An antibody Fv against a cassava pentatricopeptide-repeat region

A glutamate in a loop between helices, flanked by a histidine and an aspartate, marks this site. The target is the pentacotripeptide-repeat region of a PRORP domain-containing protein from Manihot esculenta. All structures and binding outcomes here are predicted, not measured.

Target: MEESQLKPDLVTYSILINGMCKAGKINDAKELFSSLFENGLQPDVYVYSTIMKGLCQQGLMDEAYKVFKDMEKVGCLPNNCCYNIIIQGFLKHEDLPKASELIIEMVDKGFSADAATTELVVHLSLNNDLILRLLKVLARI

Starting Fv: VH: EVQLQQSGAELVKPGASVKLSCTASGFTFTSKPIHWVKQRPEQGLEWIGRIHPNGGYTKYDPKFQGKATITADTSSNTAYLQLSSLTSEDTAVYYCARLSSGYYWGQGTTLTVSS VL: DIVLTQSQKFMSTSVGDRVSVTCKASQNIQFFLAWYQQKPGQSPKALIYSADSRHSGVPDRFTGSGSGTDFTLTISNVQSEDLAEYFCQQLSQYPFTFGGGTKLEIK

Structure prediction before any mutation:
Amino acid sequence: MEESQLKPDLVTYSILINGMCKAGKINDAKELFSSLFENGLQPDVYVYSTIMKGLCQQGLMDEAYKVFKDMEKVGCLPNNCCYNIIIQGFLKHEDLPKASELIIEMVDKGFSADAATTELVVHLSLNNDLILRLLKVLARI
Amino acid sequence: EVQLQQSGAELVKPGASVKLSCTASGFTFTSKPIHWVKQRPEQGLEWIGRIHPNGGYTKYDPKFQGKATITADTSSNTAYLQLSSLTSEDTAVYYCARLSSGYYWGQGTTLTVSS
Amino acid sequence: DIVLTQSQKFMSTSVGDRVSVTCKASQNIQFFLAWYQQKPGQSPKALIYSADSRHSGVPDRFTGSGSGTDFTLTISNVQSEDLAEYFCQQLSQYPFTFGGGTKLEIK
């Protein structure tokens, strides 16, 4: 880890965390995320969404969901992007009960599915046993 | 053809641990969750939990938390169910199953916990 | 936990008859219900998914119906090989619970 005494900003942390996630170095990304707090910085929504996306990509859904819940606790409210990231993670791992719960929560807060989430739902709907589950959720029964 | 081949019957003593296996073929192992189900004559079928082999994401019935540990080895296309601190209540037939894009069940593994 | 109740534990019928096995959910599970057949000494065999969709290779005399809380597996023109226990399972919410089963006897 490269640690400078020149106080890297949140954009720099986001770039480094994303780079670690893309390199498959999720433990390094988590350490860098933690060091943000040790260096007196507070993550913004963008930093949170970056680490969440990396965790989802590695299949670490419990950790990704904990990050999602933790950002609420500290007053950094999840935005539309955060909801779509976490929902896509659960959909890709076929946790349809949790994905359905979060879709309803997202819609109740006035957010909506983005193009990637919509494409993923359509793709899963082409699977016979998943089509009926997802269509019913989206149609609000 | 999708197949789930389970390990053979086990006879174990109370207090021990056991690890049951379920080897998948005929589909991409990392693409689908593997579920575990317990069956006893008087208690019927009980869902234990599932694992998605890509990343090892698990969900459990709370009443099996601490009793059951579900893992997967992507190099051998095998899911495992580990049961700890065995008692007579753990005597059952255990199934692995794929419950999406077609439903497929393994042949079952009989576990007998006897002193 | 969602409780699935199969009120008939045991049913007896004759070849050629029509029988209905019921499954009632303790809360709305939409269409997330599966039906299984289990013959003595065998693993469960899936018959119906998503309440009314037949798995490949399942004879068309097996029909699933219902949604919400009330579900039915209907077996028309019952055959001697239909001697089995029939279970429902919900896949709406964790844990994915099963009904208590209905044993069908042919005679």

Numbering is sequential along each chain. Binder residues carry VH or VL; all others are the target's. Initially, the glutamate, Glu94, forms a salt bridge with VH Lys32, while VL reaches from Asp95 to Lys136. Each variant is compared with the parent, the best design so far.

Variant 1. VH p.Ser101Leu/VL p.Tyr94Asn changes a CDR-H3 serine that grazes Asn127 and Asp129, and a CDR-L3 tyrosine that hydrogen-bonds to Asp95 and lies against Pro97. The predicted consequence for complex formation is a large loss. No reliable pose emerges. Asparagine may be too short to replace the ring, though leucine could also be responsible.

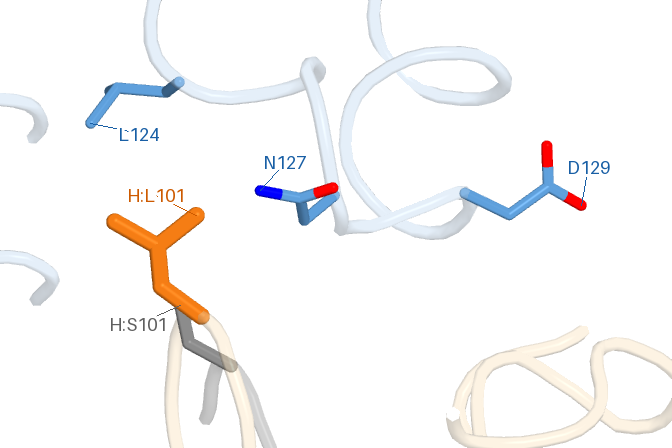
VH p.Ser101Leu near Asn127 and Asp129, with old side chains gray, new ones orange and target residues blue. Throughout, dashed lines are the polar contacts of just the one model drawn; the text counts only contacts that most of the models share.

Variant 2. VH p.Pro33Arg/p.His52Tyr replaces the CDR-H1 proline against Glu94 and the CDR-H2 histidine against His93. The Fv is predicted to bind far worse, and it cannot be placed with confidence. Both side chains grow, so crowding could outweigh any attraction between arginine and Glu94.

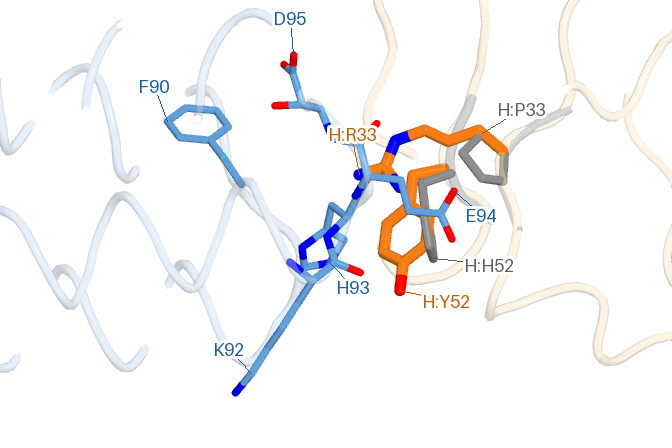
VH p.Pro33Arg/p.His52Tyr, overlaid on the parent's pose near His93 and Glu94.

Variant 3. VH p.Arg50Tyr/p.Tyr57Val alters CDR-H2. VH Arg50 hydrogen-bonds to the backbone of His93 and Glu94; VH Tyr57 rests on Met61, Asp62 and Phe90 and hydrogen-bonds to Asp95. The modelled interface is far worse than the parent's, with no dependable pose. Tyrosine probably cannot reproduce arginine's multiple donors, nor valine the broad ring.

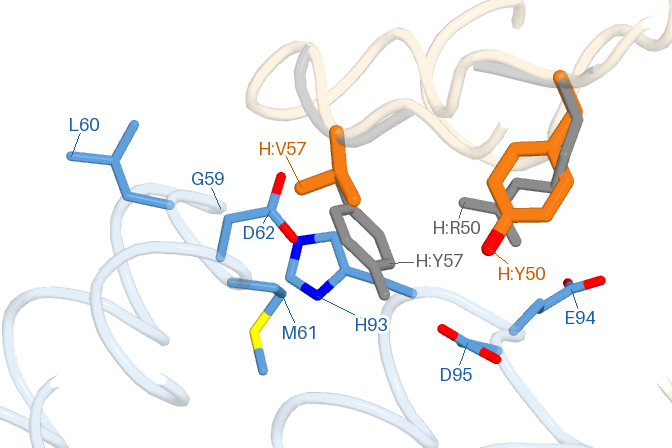
VH p.Arg50Tyr/p.Tyr57Val, overlaid on the parent's pose near Met61, His93 and Asp95.

Variant 4. VH p.Gly55Phe/p.Ser101Lys changes a CDR-H2 glycine that skims Gln58, Gly59 and Leu60, and the serine beside Asn127 and Asp129. A large loss in complex formation is predicted, leaving the pose uncertain. Slight contact need not mean spare room: either position may require a small residue.

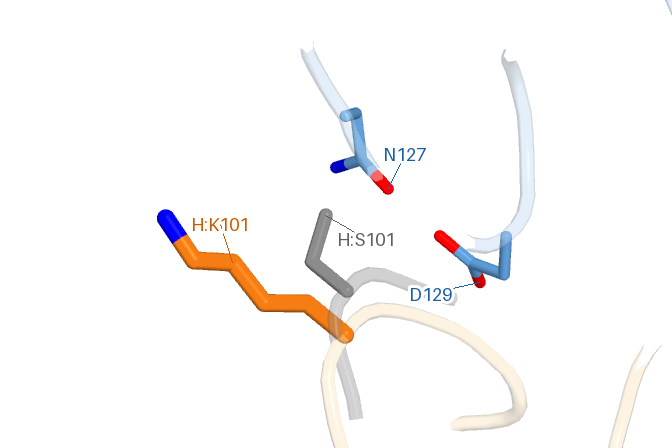
VH p.Ser101Lys, overlaid on the parent's pose near Asn127 and Asp129.

Variant 5. VL p.Phe31Tyr/p.Asp52Tyr changes a CDR-L1 ring against Leu132, Arg133 and Lys136, and a CDR-L2 aspartate without steady contact. The Fv is predicted to bind better, and this becomes the parent. VL Tyr31 keeps Leu132 and Lys136, VL Tyr52 brushes Leu132, and the VL Ser92 backbone gains a hydrogen bond to Arg133. That bond may help, as may removing negative charge from a loop near Asp129; neither mutation can be credited alone.

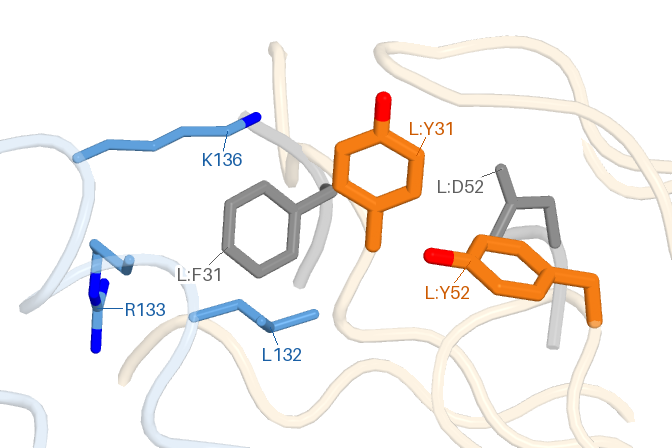
VL p.Phe31Tyr/p.Asp52Tyr with Leu132, Arg133 and Lys136.

Variant 6. VH p.Pro33Tyr/p.His52Leu revisits the residues against Glu94 and His93. The modelled interface falls far below the parent's, and no convincing complex forms. As in variant 2, bulk at VH 33 may obstruct the loop; leucine also lacks histidine's flat, polar ring.

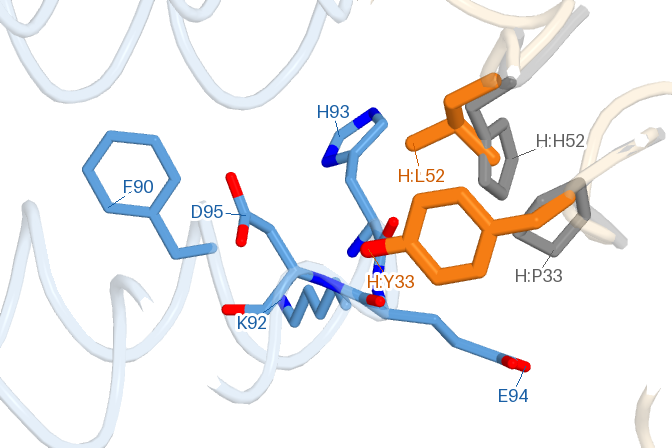
VH p.Pro33Tyr/p.His52Leu, overlaid on the parent's pose near His93 and Glu94.

Variant 7. VL p.Phe32Ser/p.Tyr94Leu removes two rings, one in CDR-L1 covering Leu130, Leu132 and Arg133, the other on Asp95 and Pro97. The predicted consequence is a large loss, without a trustworthy pose. Serine offers little nonpolar surface and leucine cannot hydrogen-bond to Asp95; either could explain it.

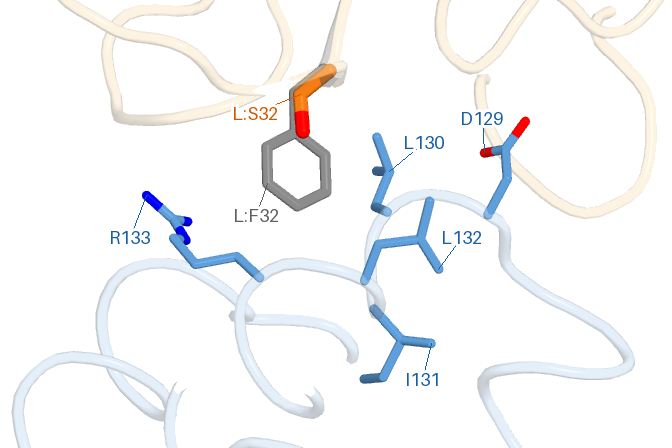
VL p.Phe32Ser, overlaid on the parent's pose near Leu130, Leu132 and Arg133.

Variant 8. VL p.Phe32Trp/p.Ser50Thr enlarges that CDR-L1 ring and a CDR-L2 serine hydrogen-bonded to Asp129. The Fv is predicted to bind worse. Tryptophan retains only Leu130, threonine touches Asp129 without the hydrogen bond, and the VL Ser92 bond to Arg133 disappears. The larger side chains seem to fit this surface less closely.

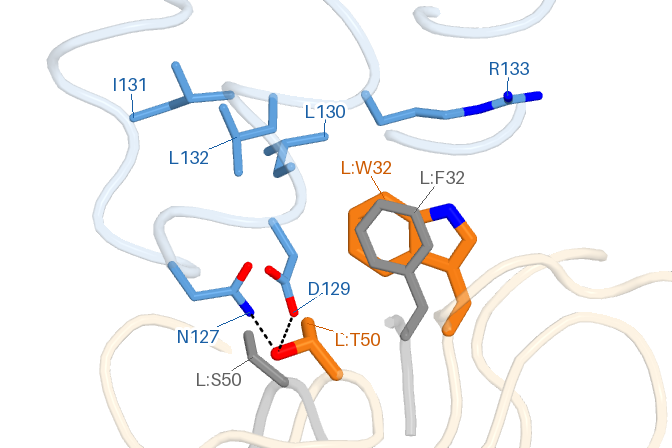
VL p.Phe32Trp/p.Ser50Thr with Asp129, Leu130, Leu132 and Arg133.

Variant 9. VH p.Asn54Pro/p.Ser100Val changes a CDR-H2 residue whose backbone hydrogen-bonds to His93 and a CDR-H3 serine that hydrogen-bonds to Glu94. The modelled interface is worse than the parent's. Proline barely reaches Gly59 and His93, while valine leans on Glu94 and Leu96. VH His52 and VH Ser101 gain hydrogen bonds to His93 and Glu94 respectively, and VH Tyr57 meets His93. These apparently fail to offset losing both original bonds and the one from VL Ser92 to Arg133.

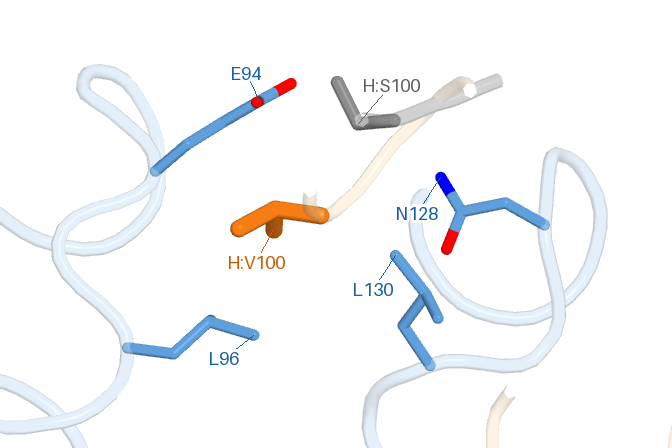
VH p.Ser100Val with Glu94 and Leu96.

Variant 10. VH p.Tyr57Lys/VL p.Tyr94Arg replaces both tyrosines that hydrogen-bond to Asp95. The prediction for complex formation is a large loss, with no settled pose. Positive charge looks suitable near Asp62 and Asp95, but flexible chains probably cannot replace rings lying on Met61, Phe90 and Pro97.

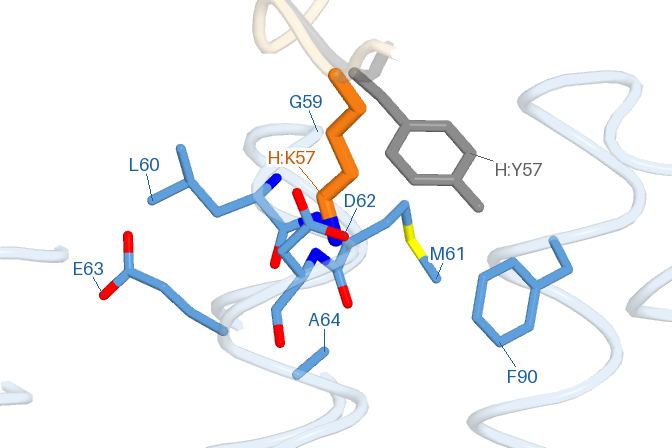
VH p.Tyr57Lys, overlaid on the parent's pose near Met61, Asp62 and Phe90.

Variant 11. VH p.Pro33Ala/VL p.Ser50Asn changes the proline against Glu94 and the serine bonded to Asp129. The Fv is predicted to bind better, and this becomes the parent. The pose shifts: the VH Ala33 backbone hydrogen-bonds to Glu94, VH Asn54 gains a hydrogen bond to His93, and VL Asn50 meets Asn127. The VH Lys32 salt bridge goes, as do the contacts of VL Phe32 with Arg133 and VL Tyr49 with Asp129. Alanine supplies the backbone NH that proline lacks while staying small, a plausible benefit, although its contribution is not isolated.

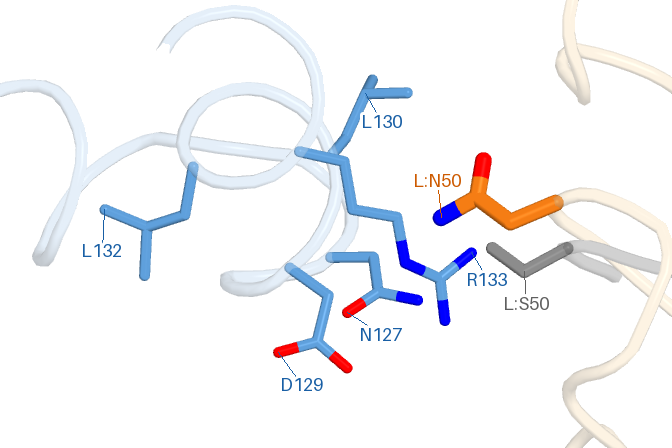
VL p.Ser50Asn with Asn127 and Asp129.

Variant 12. VH p.His52Phe/VL p.Tyr31Phe changes a histidine that now hydrogen-bonds to the Lys92 backbone while touching His93, and a tyrosine that now only grazes Asp129. The modelled interface is far worse than the parent's, and placement is unreliable. Phenylalanine at VL 31 is tolerated in the starting design, so suspicion falls on losing histidine's compact, polar ring.

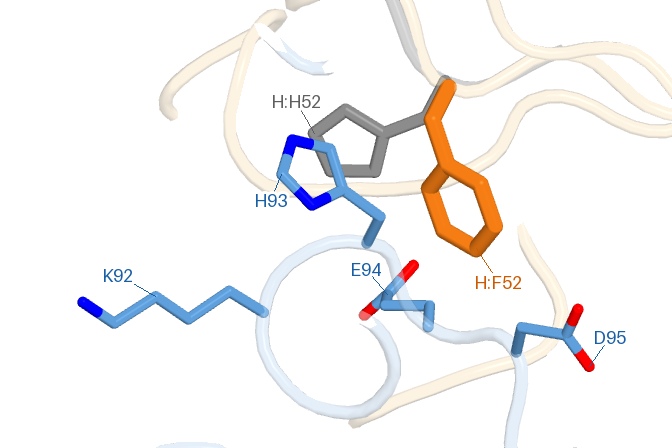
VH p.His52Phe, overlaid on the parent's pose near Lys92 and His93.

Variant 13. VH p.Tyr57His/VL p.Tyr49His changes the ring spanning Met61, Asp62, Phe90 and Asp95, and a framework tyrosine against Asn127. A large loss in complex formation is predicted, with no credible pose. Histidine is aromatic but may be too short to both cover Phe90 and reach Asp95; the framework mutation could also contribute.

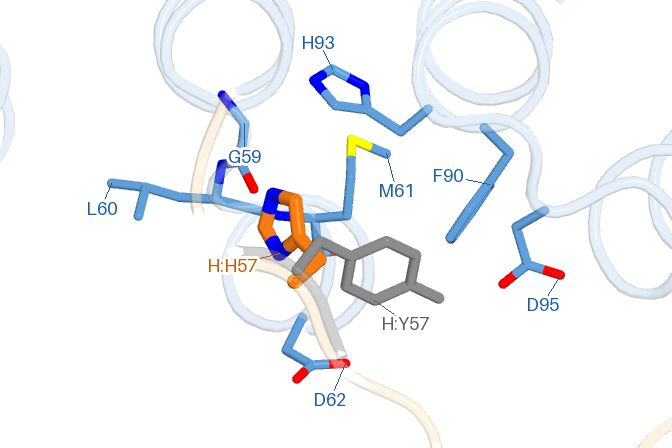
VH p.Tyr57His, overlaid on the parent's pose near Met61, Phe90 and Asp95.

Variant 14. VH p.Tyr57Ile/VL p.Tyr31Phe changes that same VH ring and the tyrosine grazing Asp129. The Fv is predicted to bind far worse and finds no clear position. Hydrophobicity alone seems insufficient at VH 57, although the VL mutation, shared with variant 12, cannot be cleared.

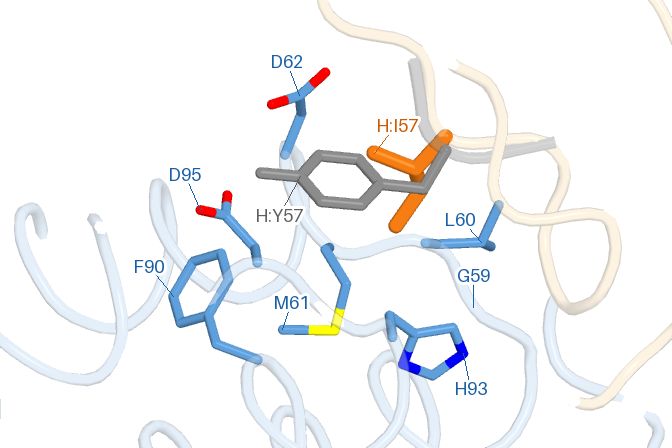
VH p.Tyr57Ile, overlaid on the parent's pose near Met61, Phe90 and Asp95.

Variant 15. VH p.Lys59Gly/p.Leu99Ile changes a CDR-H2 lysine that brushes Asp95 and a CDR-H3 leucine without steady contact. The modelled interface is worse than the parent's. Neither new residue holds a contact, the pose shifts, and VL Phe32 picks up Ile131. The contacts do not explain the decline well; altered loop support is one possibility.

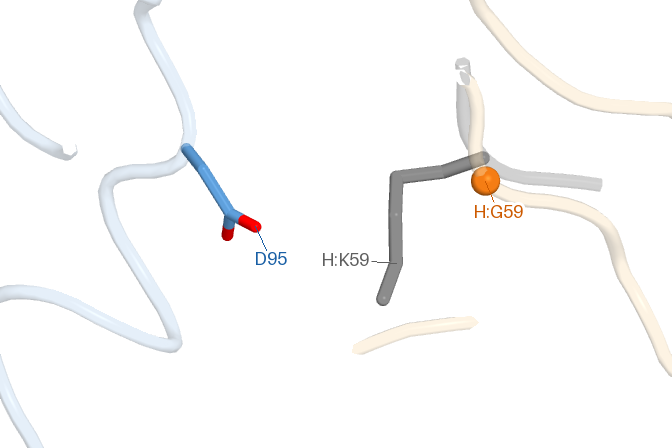
VH p.Lys59Gly with Asp95.

The best design is variant 11, carrying VH p.Pro33Ala and VL p.Phe31Tyr/p.Ser50Asn/p.Asp52Tyr. It is predicted to bind far better than the start, with a confidently modelled interface.

Final Fv: VH: EVQLQQSGAELVKPGASVKLSCTASGFTFTSKAIHWVKQRPEQGLEWIGRIHPNGGYTKYDPKFQGKATITADTSSNTAYLQLSSLTSEDTAVYYCARLSSGYYWGQGTTLTVSS VL: DIVLTQSQKFMSTSVGDRVSVTCKASQNIQYFLAWYQQKPGQSPKALIYNAYSRHSGVPDRFTGSGSGTDFTLTISNVQSEDLAEYFCQQLSQYPFTFGGGTKLEIK

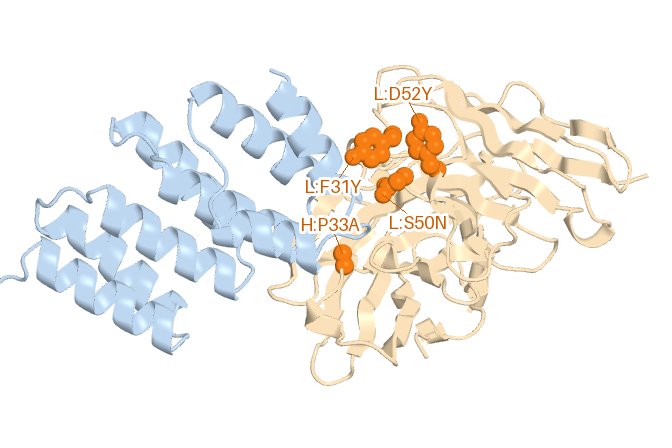
The final complex, with the target pale blue, the binder pale orange and side chains that differ from the start as orange spheres.

The predictions favor a binder that surrounds Lys92 to Asp95 with hydrogen bonds: a small residue with a free backbone NH at VH 33, arginine at VH 50, histidine at VH 52, asparagine at VH 54 and serine at VH 100. They favor tyrosines at VH 57 and VL 94, each bonding to Asp95, the first covering Met61 and Phe90 and the second Pro97. At the edge, VL Phe32 suits Leu130, while VL Tyr49 and VL Asn50 meet Asn127.

Because mutations come in pairs, these preferences are inferences. The predictions argue against bulk at VH 33, 55 and 101, against replacing VH His52 or resizing VL Phe32, and against trading either Asp95-binding tyrosine for a shorter or positively charged side chain.